# Design review: a minibinder against an archease domain-containing protein

## The starting design

The target was an archease domain-containing protein from Methanomicrobiales, and the binder was a 65-residue minibinder. Every structure and every verdict on binding here came from computation, not from experiment.

Target sequence: MSYEELSHTADVKIRARAPTREGLFEEAFRALMQVMYGEDRIGNVTRTIDLCADDPQSLLCDFLSEVLYVSEVDGLVFRDARVRLDGTRLHAVLEGEPFDRARHAMGTEVKGISYSGMSIVQDAKGYMLDILFDV

Starting binder sequence: MFSREERIFIAKVFAEEQRKLLEASGGSEELKKEQRKARAELLKLLHTEDEETREALRRFARENQ

Co-folded model of the target and the binder:
């Protein structure tokens, strides 16, 4: 008779702050890439993402989910994103490189972005985001 | 568990099938929204522990490559 713990990693919750919504999206992007792939990332290859969503939280969730998907499909690890927002429309330019096992294998696999764990708060100095990465 | 290479392969096949459907729809915004949801679900399935699900995904990829 025995038991064992079924989960090896708790989900990752992060808090980001930025003076603009674009900056907040860019910081969330950076946090995701750092959790997954670490800090040793360069920007030699470019990809773009264009999205439209119903509201700002859905837009961010969709953006980061699409980043995960593009990373998987193209085998890329991204260093930076430049994000432009117009209401609930998003255009992003992502810069990264091919996945390199020696440099990028040390992080945590993220399975998805939790909408229910997300909050975006605006105050006089900018924006704060709480977000949960499913691992 | 799928290897990273297997996940990339399946994701590429899925992306191409979605592209064909979106093109056929004339770039429907509603279809784009549905397809983003489907991609998010695929990502979760690519990390499944269920062997029957993994075999179904392997079959999907083989049949549509």
């Amino acid at each position: 008779m025995s038991y064992e713990e079924l989960s090896h990693t708790a989900d990752v919750k992060i808090r980001a702050r930025a003076p603009t919504r674009e900056g907040l999206f860019e910081e969330a992007f950076r946090a995701l890439m750092q959790v997954m792939y670490g800090e040793d990332r360069i920007g030699n290859v470019t990809r773009t993402i264009d999205l439209c969503a119903d509201d700002p939280q859905s837009l961010l969730c969709d953006f980061l989910s699409e980043v995960l998907y593009v990373s998987e499909v193209d085998g890329l690890v991204f260093r930076d994103a430049r994000v432009r927002l117009d209401g609930t429309r998003l255009h992003a330019v992502l810069e990264g490189e091919p996945f390199d096992r020696a440099r990028h294998a040390m992080g945590t696999e993220v399975k998805g972005i939790s909408y229910s764990g997300m909050s975006i708060v605006q105050d006089a100095k900018g924006y704060m985001l709480d977000i949960l990465f499913d691992v | 568990m799928f290897s990273r290479e297997e996940r990339i392969f399946i994701a590429k096949v899925f992306a191409e099938e979605q592209r064909k459907l979106l093109e056929a729809s004339g770039g429907s915004e509603e279809l784009k929204k549905e397809q983003r949801k489907a991609r998010a679900e695929l990502l979760k399935l690519l990390h499944t522990e269920d062997e029957e699900t993994r075999e179904a995904l392997r079959r999907f990829a083989r049949e549509n490559q």

The binder sat with two helices against the target's helical stretch around E66, Y69, E72 and V73. From binder helix 1, R7 formed salt bridges with target E72 and E109, while A11, K12 and A15 gathered around target V73. Binder R4 rested on target F99, and binder E5 paired with target R101. From helix 2, K33, R36 and R39 paired with target D54, D62 and E66, respectively. Further along, binder L43 lay against target L68 and Y69, and binder H47 reached target E109 and K111.

All substitutions were in the binder. Each mutant was compared with the reference, meaning the best design up to that point.

## The helix 2 contact face and nearby helix 1 positions

H47N replaced a helix 2 histidine that hydrogen-bonded to target E109 and lay against both E109 and K111. The modelled interface deteriorated. The mutant could not be placed reliably on the target, so its contacts were unknown. The shorter asparagine may have lacked the ring's reach and packing surface.

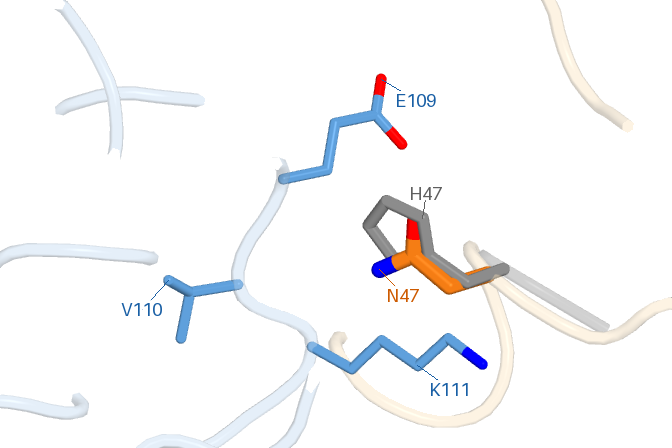
H47N beside target E109, V110 and K111, with the old side chain in gray, the new one in orange and target residues in blue. These views use one predicted model apiece and draw its polar contacts as dashes; a bond that most other predictions lack is treated as absent in the text.

K33R exchanged the helix 2 lysine that paired with target D54 for another positive residue. The modelled interface was essentially unchanged, and the lysine stayed. The arginine only grazed target C52, which suggested that a direct salt bridge to D54 was dispensable.

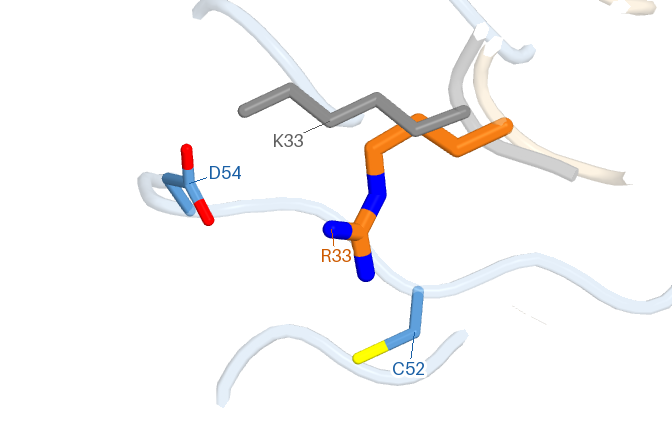
K33R with target C52 and D54.

F9R put a charge in place of a helix 1 phenylalanine that had no consistent contact with the target. The modelled interface held level, and the substitution was set aside. Arginine found no partner either, probably explaining why so different a side chain mattered so little.

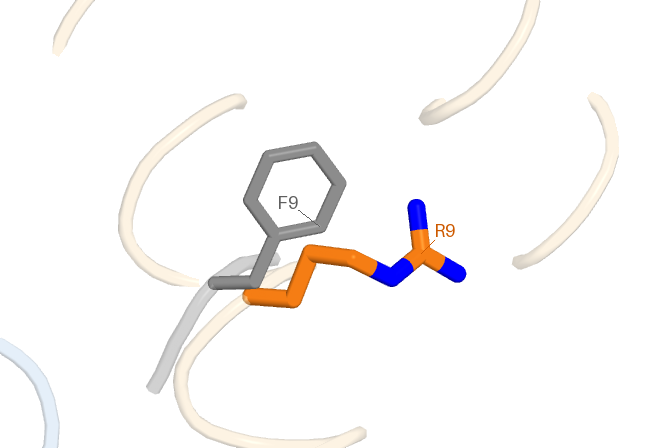
F9R, with no target residue near enough to draw.

A40P introduced proline into helix 2, at an alanine with no lasting target contact. The mutant fared about as well as the reference and was not kept. The proline brushed target S65. Elsewhere, binder R4 gained packing and a hydrogen bond with target Y37 and a salt bridge with target E72, while binder K33 lost its bridge to target D54. Proline tends to disturb helices, and the gains may have offset the costs.

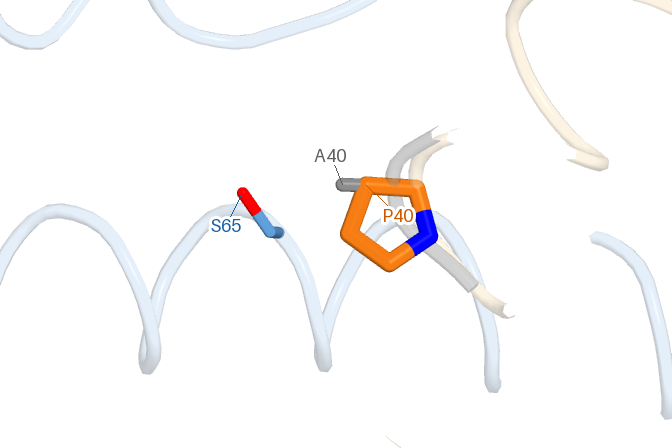
A40P next to target S65.

K12W placed a bulky aromatic group on helix 1, where lysine had rested against target V73. This made the modelled interface deteriorate, and no trustworthy pose emerged. One possibility was that the rigid indole could not fit where a flexible lysine had, but there were no contacts to confirm it.

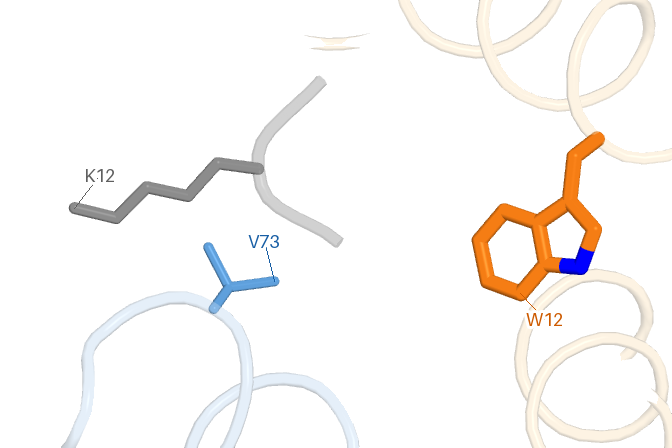
K12W laid onto the earlier design's pose, with target V73.

R36H changed a helix 2 arginine that lay on target L51, hydrogen-bonded to the backbone of target C52 and paired with target D62. There was little net change in the modelled interface, so the starting design remained the reference. Histidine kept the L51 contact, hydrogen-bonded to the target's D50 backbone, and met target E66 through packing and a hydrogen bond. Binder A11 shifted its packing from target V73 to Y69, binder E29 paired with target R89, binder K33 met target C52, and binder R4 left target F99. One network appeared to have replaced another of similar worth.

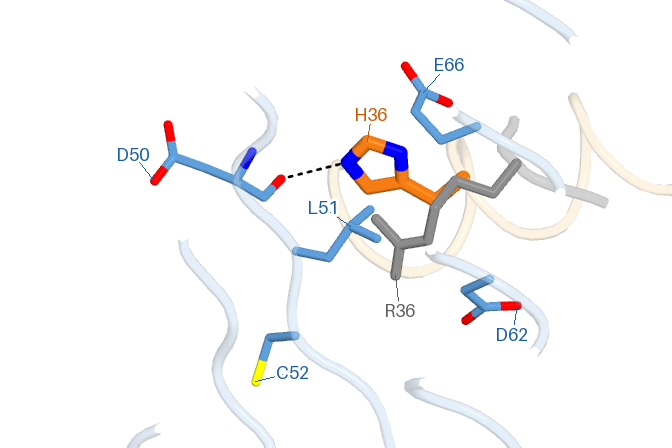
R36H among target D50, L51, C52, D62 and E66.

## The margins of helix 2

L42F enlarged a leucine that only skimmed target Y69. The modelled interface improved, and this mutant became the reference. Phenylalanine touched Y69 just as lightly, and binder K12 stopped packing against target V73, so the contacts did not explain the gain. The larger ring might have changed how the binder's helices settled together.

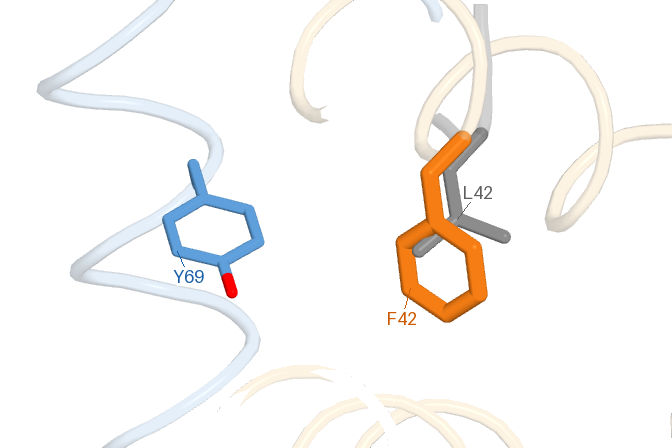
L42F beside target Y69.

Q35L, made on the L42F background, replaced a glutamine that did not regularly touch the target. The modelled interface improved, making L42F + Q35L the reference. Leucine also stayed clear of the target, but binder K12 regained its contact with target V73. The benefit was probably indirect, perhaps arising from leucine's tendency to form helices or from packing within the binder.

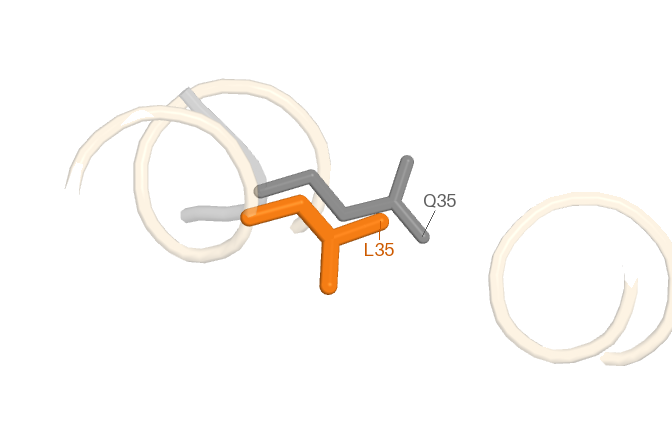
Q35L, with no target residue within drawing distance.

K33H altered a lysine that by then made only glancing contact with target D54. With histidine, the modelled interface deteriorated, and lysine was retained. The new side chain had no stable partner. Since arginine had been tolerated without a salt bridge, a long, positive side chain near this acidic spot may have mattered more than any particular pairing. Histidine is shorter and mostly neutral.

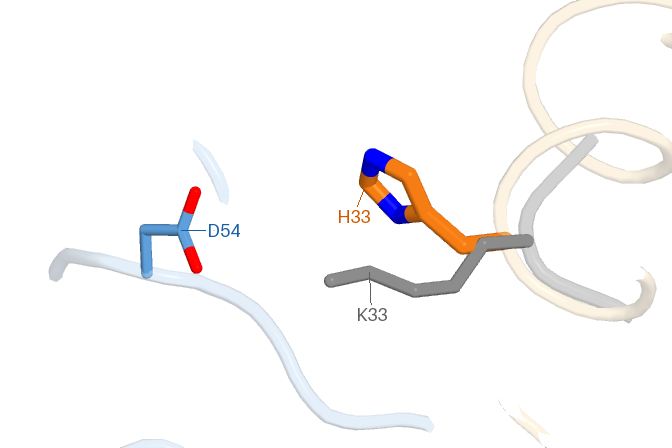
K33H with target D54.

## Around target V73, and positions off the contact face

I8Q put a polar amide on helix 1, where isoleucine had sat against target G75. The modelled interface improved by a large margin, and I8Q + Q35L + L42F became the reference. Glutamine hydrogen-bonded to the backbone of target V73. Carbonyl groups near the end of a helix often lack partners, so this patch probably suited a hydrogen-bond donor better than a branched hydrocarbon.

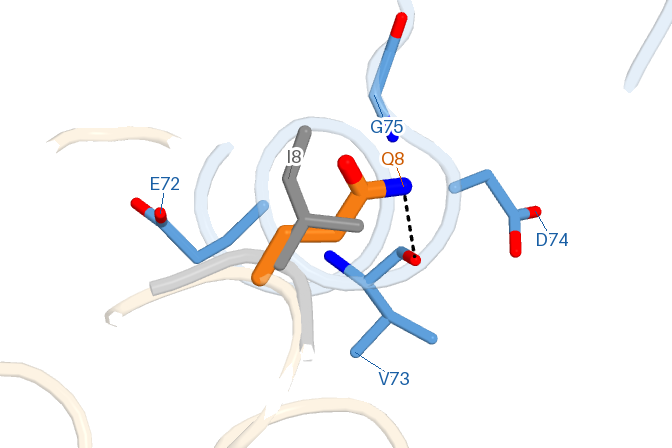
I8Q with target E72, V73, D74 and G75.

E41K reversed the charge of a helix 2 glutamate that had no persistent target contact. The modelled interface stayed much the same, and the reference stood. Lysine did not engage the target either. The hydrogen bond from binder Q8 to target V73 disappeared without an evident penalty, a hint that this bond alone did not account for the advantage of glutamine over isoleucine.

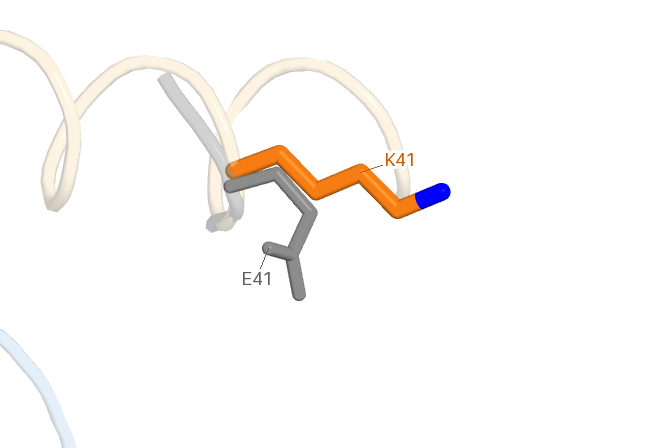
E41K, with no target residue close enough to show.

A15S added a hydroxyl to a helix 1 alanine nestled against target V73. It made no appreciable difference to the modelled interface and was not carried forward. Serine kept the same contact and added no hydrogen bond to the target, so either small side chain seemed adequate.

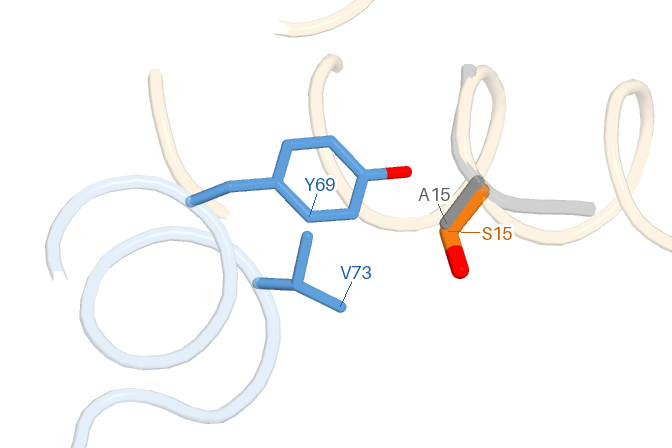
A15S near target Y69 and V73.

E49D shortened an acidic loop residue that made no sustained contact with the target. The modelled interface neither improved nor deteriorated noticeably, and glutamate was kept. Aspartate likewise found no partner, and preserving the charge away from the contact face presumably left little for the target to sense.

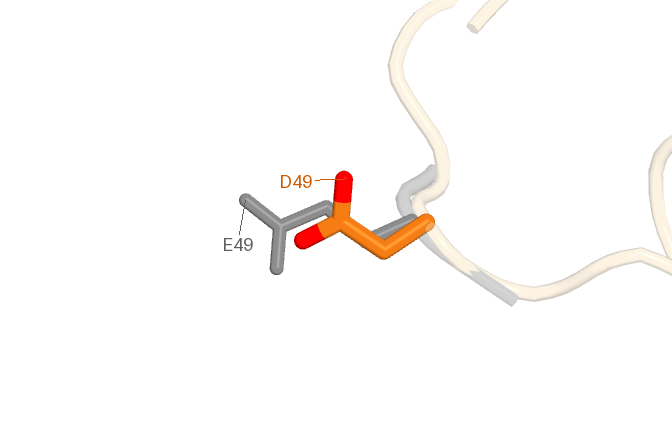
E49D, with no target residue in drawing range.

## Around target E72

Q8N shortened the amide side chain that hydrogen-bonded to the backbone of target V73. The modelled interface was about level with that of the reference, which kept its glutamine. Asparagine bonded to the backbone of both target E72 and V73. The added bond brought no clear benefit, suggesting that having an amide here counted for more than its exact reach.

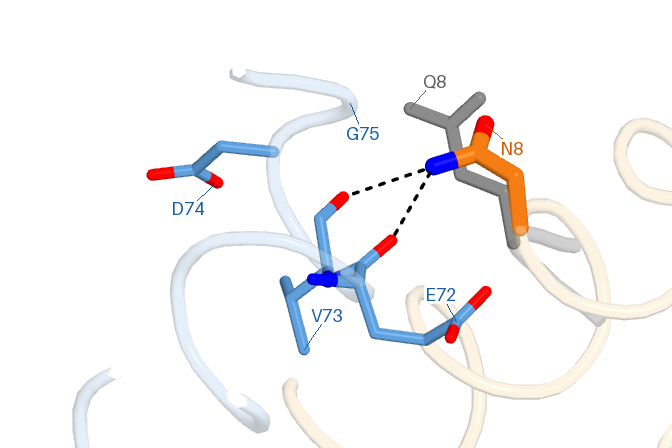
Q8N with target E72, V73, D74 and G75.

L43F put an aromatic ring on helix 2, where leucine lay across target L68, Y69 and E72. The modelled interface held steady, and leucine stayed. Phenylalanine kept target L68 and E72 but traded Y69 for K111. Binder Q8 gained a backbone hydrogen bond to target E72 and binder F42 settled onto target Y69, while binder A11 and L46 lost their packing with E72. The extra bulk seemed to redistribute contacts without bettering the fit.

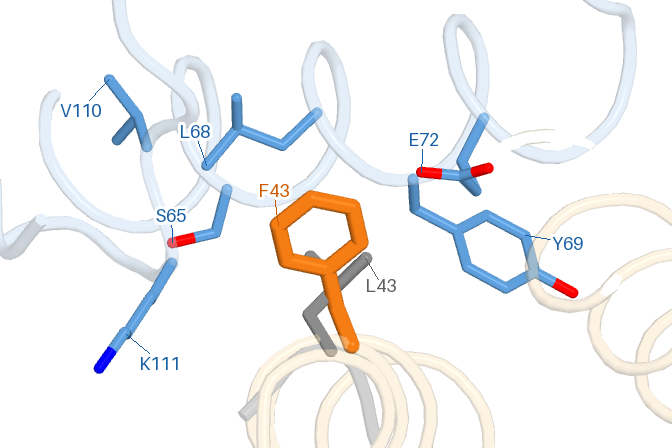
L43F among target S65, L68, Y69, E72, V110 and K111.

R7I substituted a branched hydrophobic residue for the helix 1 arginine that lay along target E72 and formed salt bridges with target E72 and E109. The modelled interface deteriorated sharply, and the substitution was dropped. Isoleucine scarcely reached either glutamate, and binder L46 also lost its contact with E72. This acidic patch most likely needed arginine's charge and length, although the mutant did not separate the two.

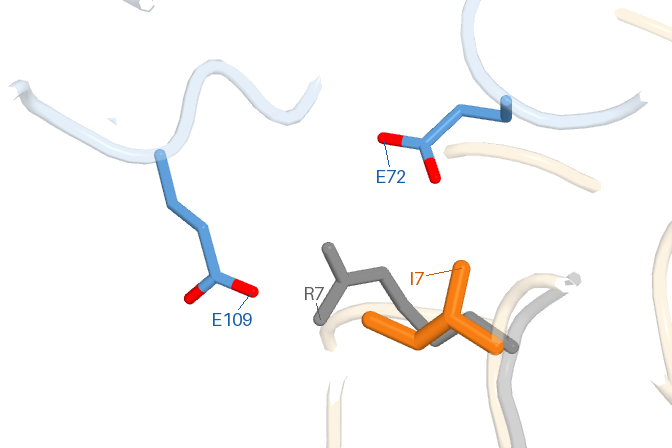
R7I with target E72 and E109.

## The interface as a whole

The best design was I8Q + Q35L + L42F. Its modelled interface was greatly improved over the start, and it was predicted with confidence.

Final binder sequence: MFSREERQFIAKVFAEEQRKLLEASGGSEELKKELRKARAEFLKLLHTEDEETREALRRFARENQ

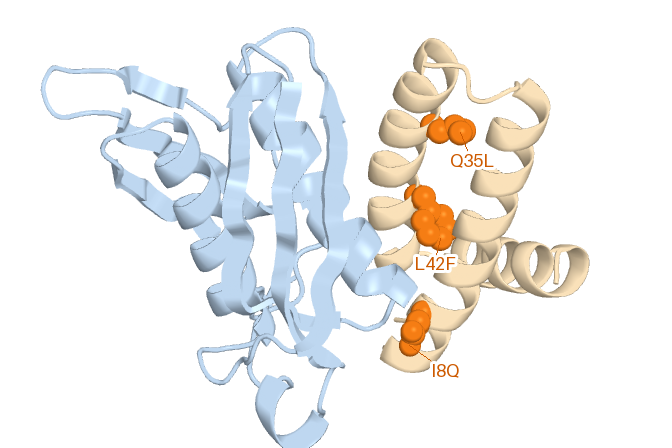
The final complex, with the target in pale blue, the binder in pale orange and the side chains of I8Q + Q35L + L42F as orange spheres.

On helix 1, the predictions favored arginine at binder position 7, spanning target E72 and E109, and an amide at position 8, facing the target backbone around V73. Glutamine and asparagine served about equally there. Against target V73, they preferred lysine to tryptophan at binder position 12 and accepted alanine or serine at 15.

On helix 2, they favored histidine over asparagine at 47, beside target K111, and lysine or arginine at 33, near target D54. Leucine or phenylalanine at 43 covered target L68, and arginine or histidine at 36 covered target L51. Binder R39 still paired with target E66 in the final model, but was never varied. Leucine at 35 and phenylalanine at 42 each helped despite little or no direct contact.

The changes to avoid, by these predictions, were putting isoleucine against the acidic patch at binder position 7 or the backbone patch at 8, placing tryptophan at 12, and shortening positions 33 and 47 to histidine and asparagine, respectively. Overall, the models favored a binder that met the target's acidic groups with long positive side chains, offered its exposed backbone a hydrogen-bond donor, and kept nonpolar packing over target L68, Y69 and V73.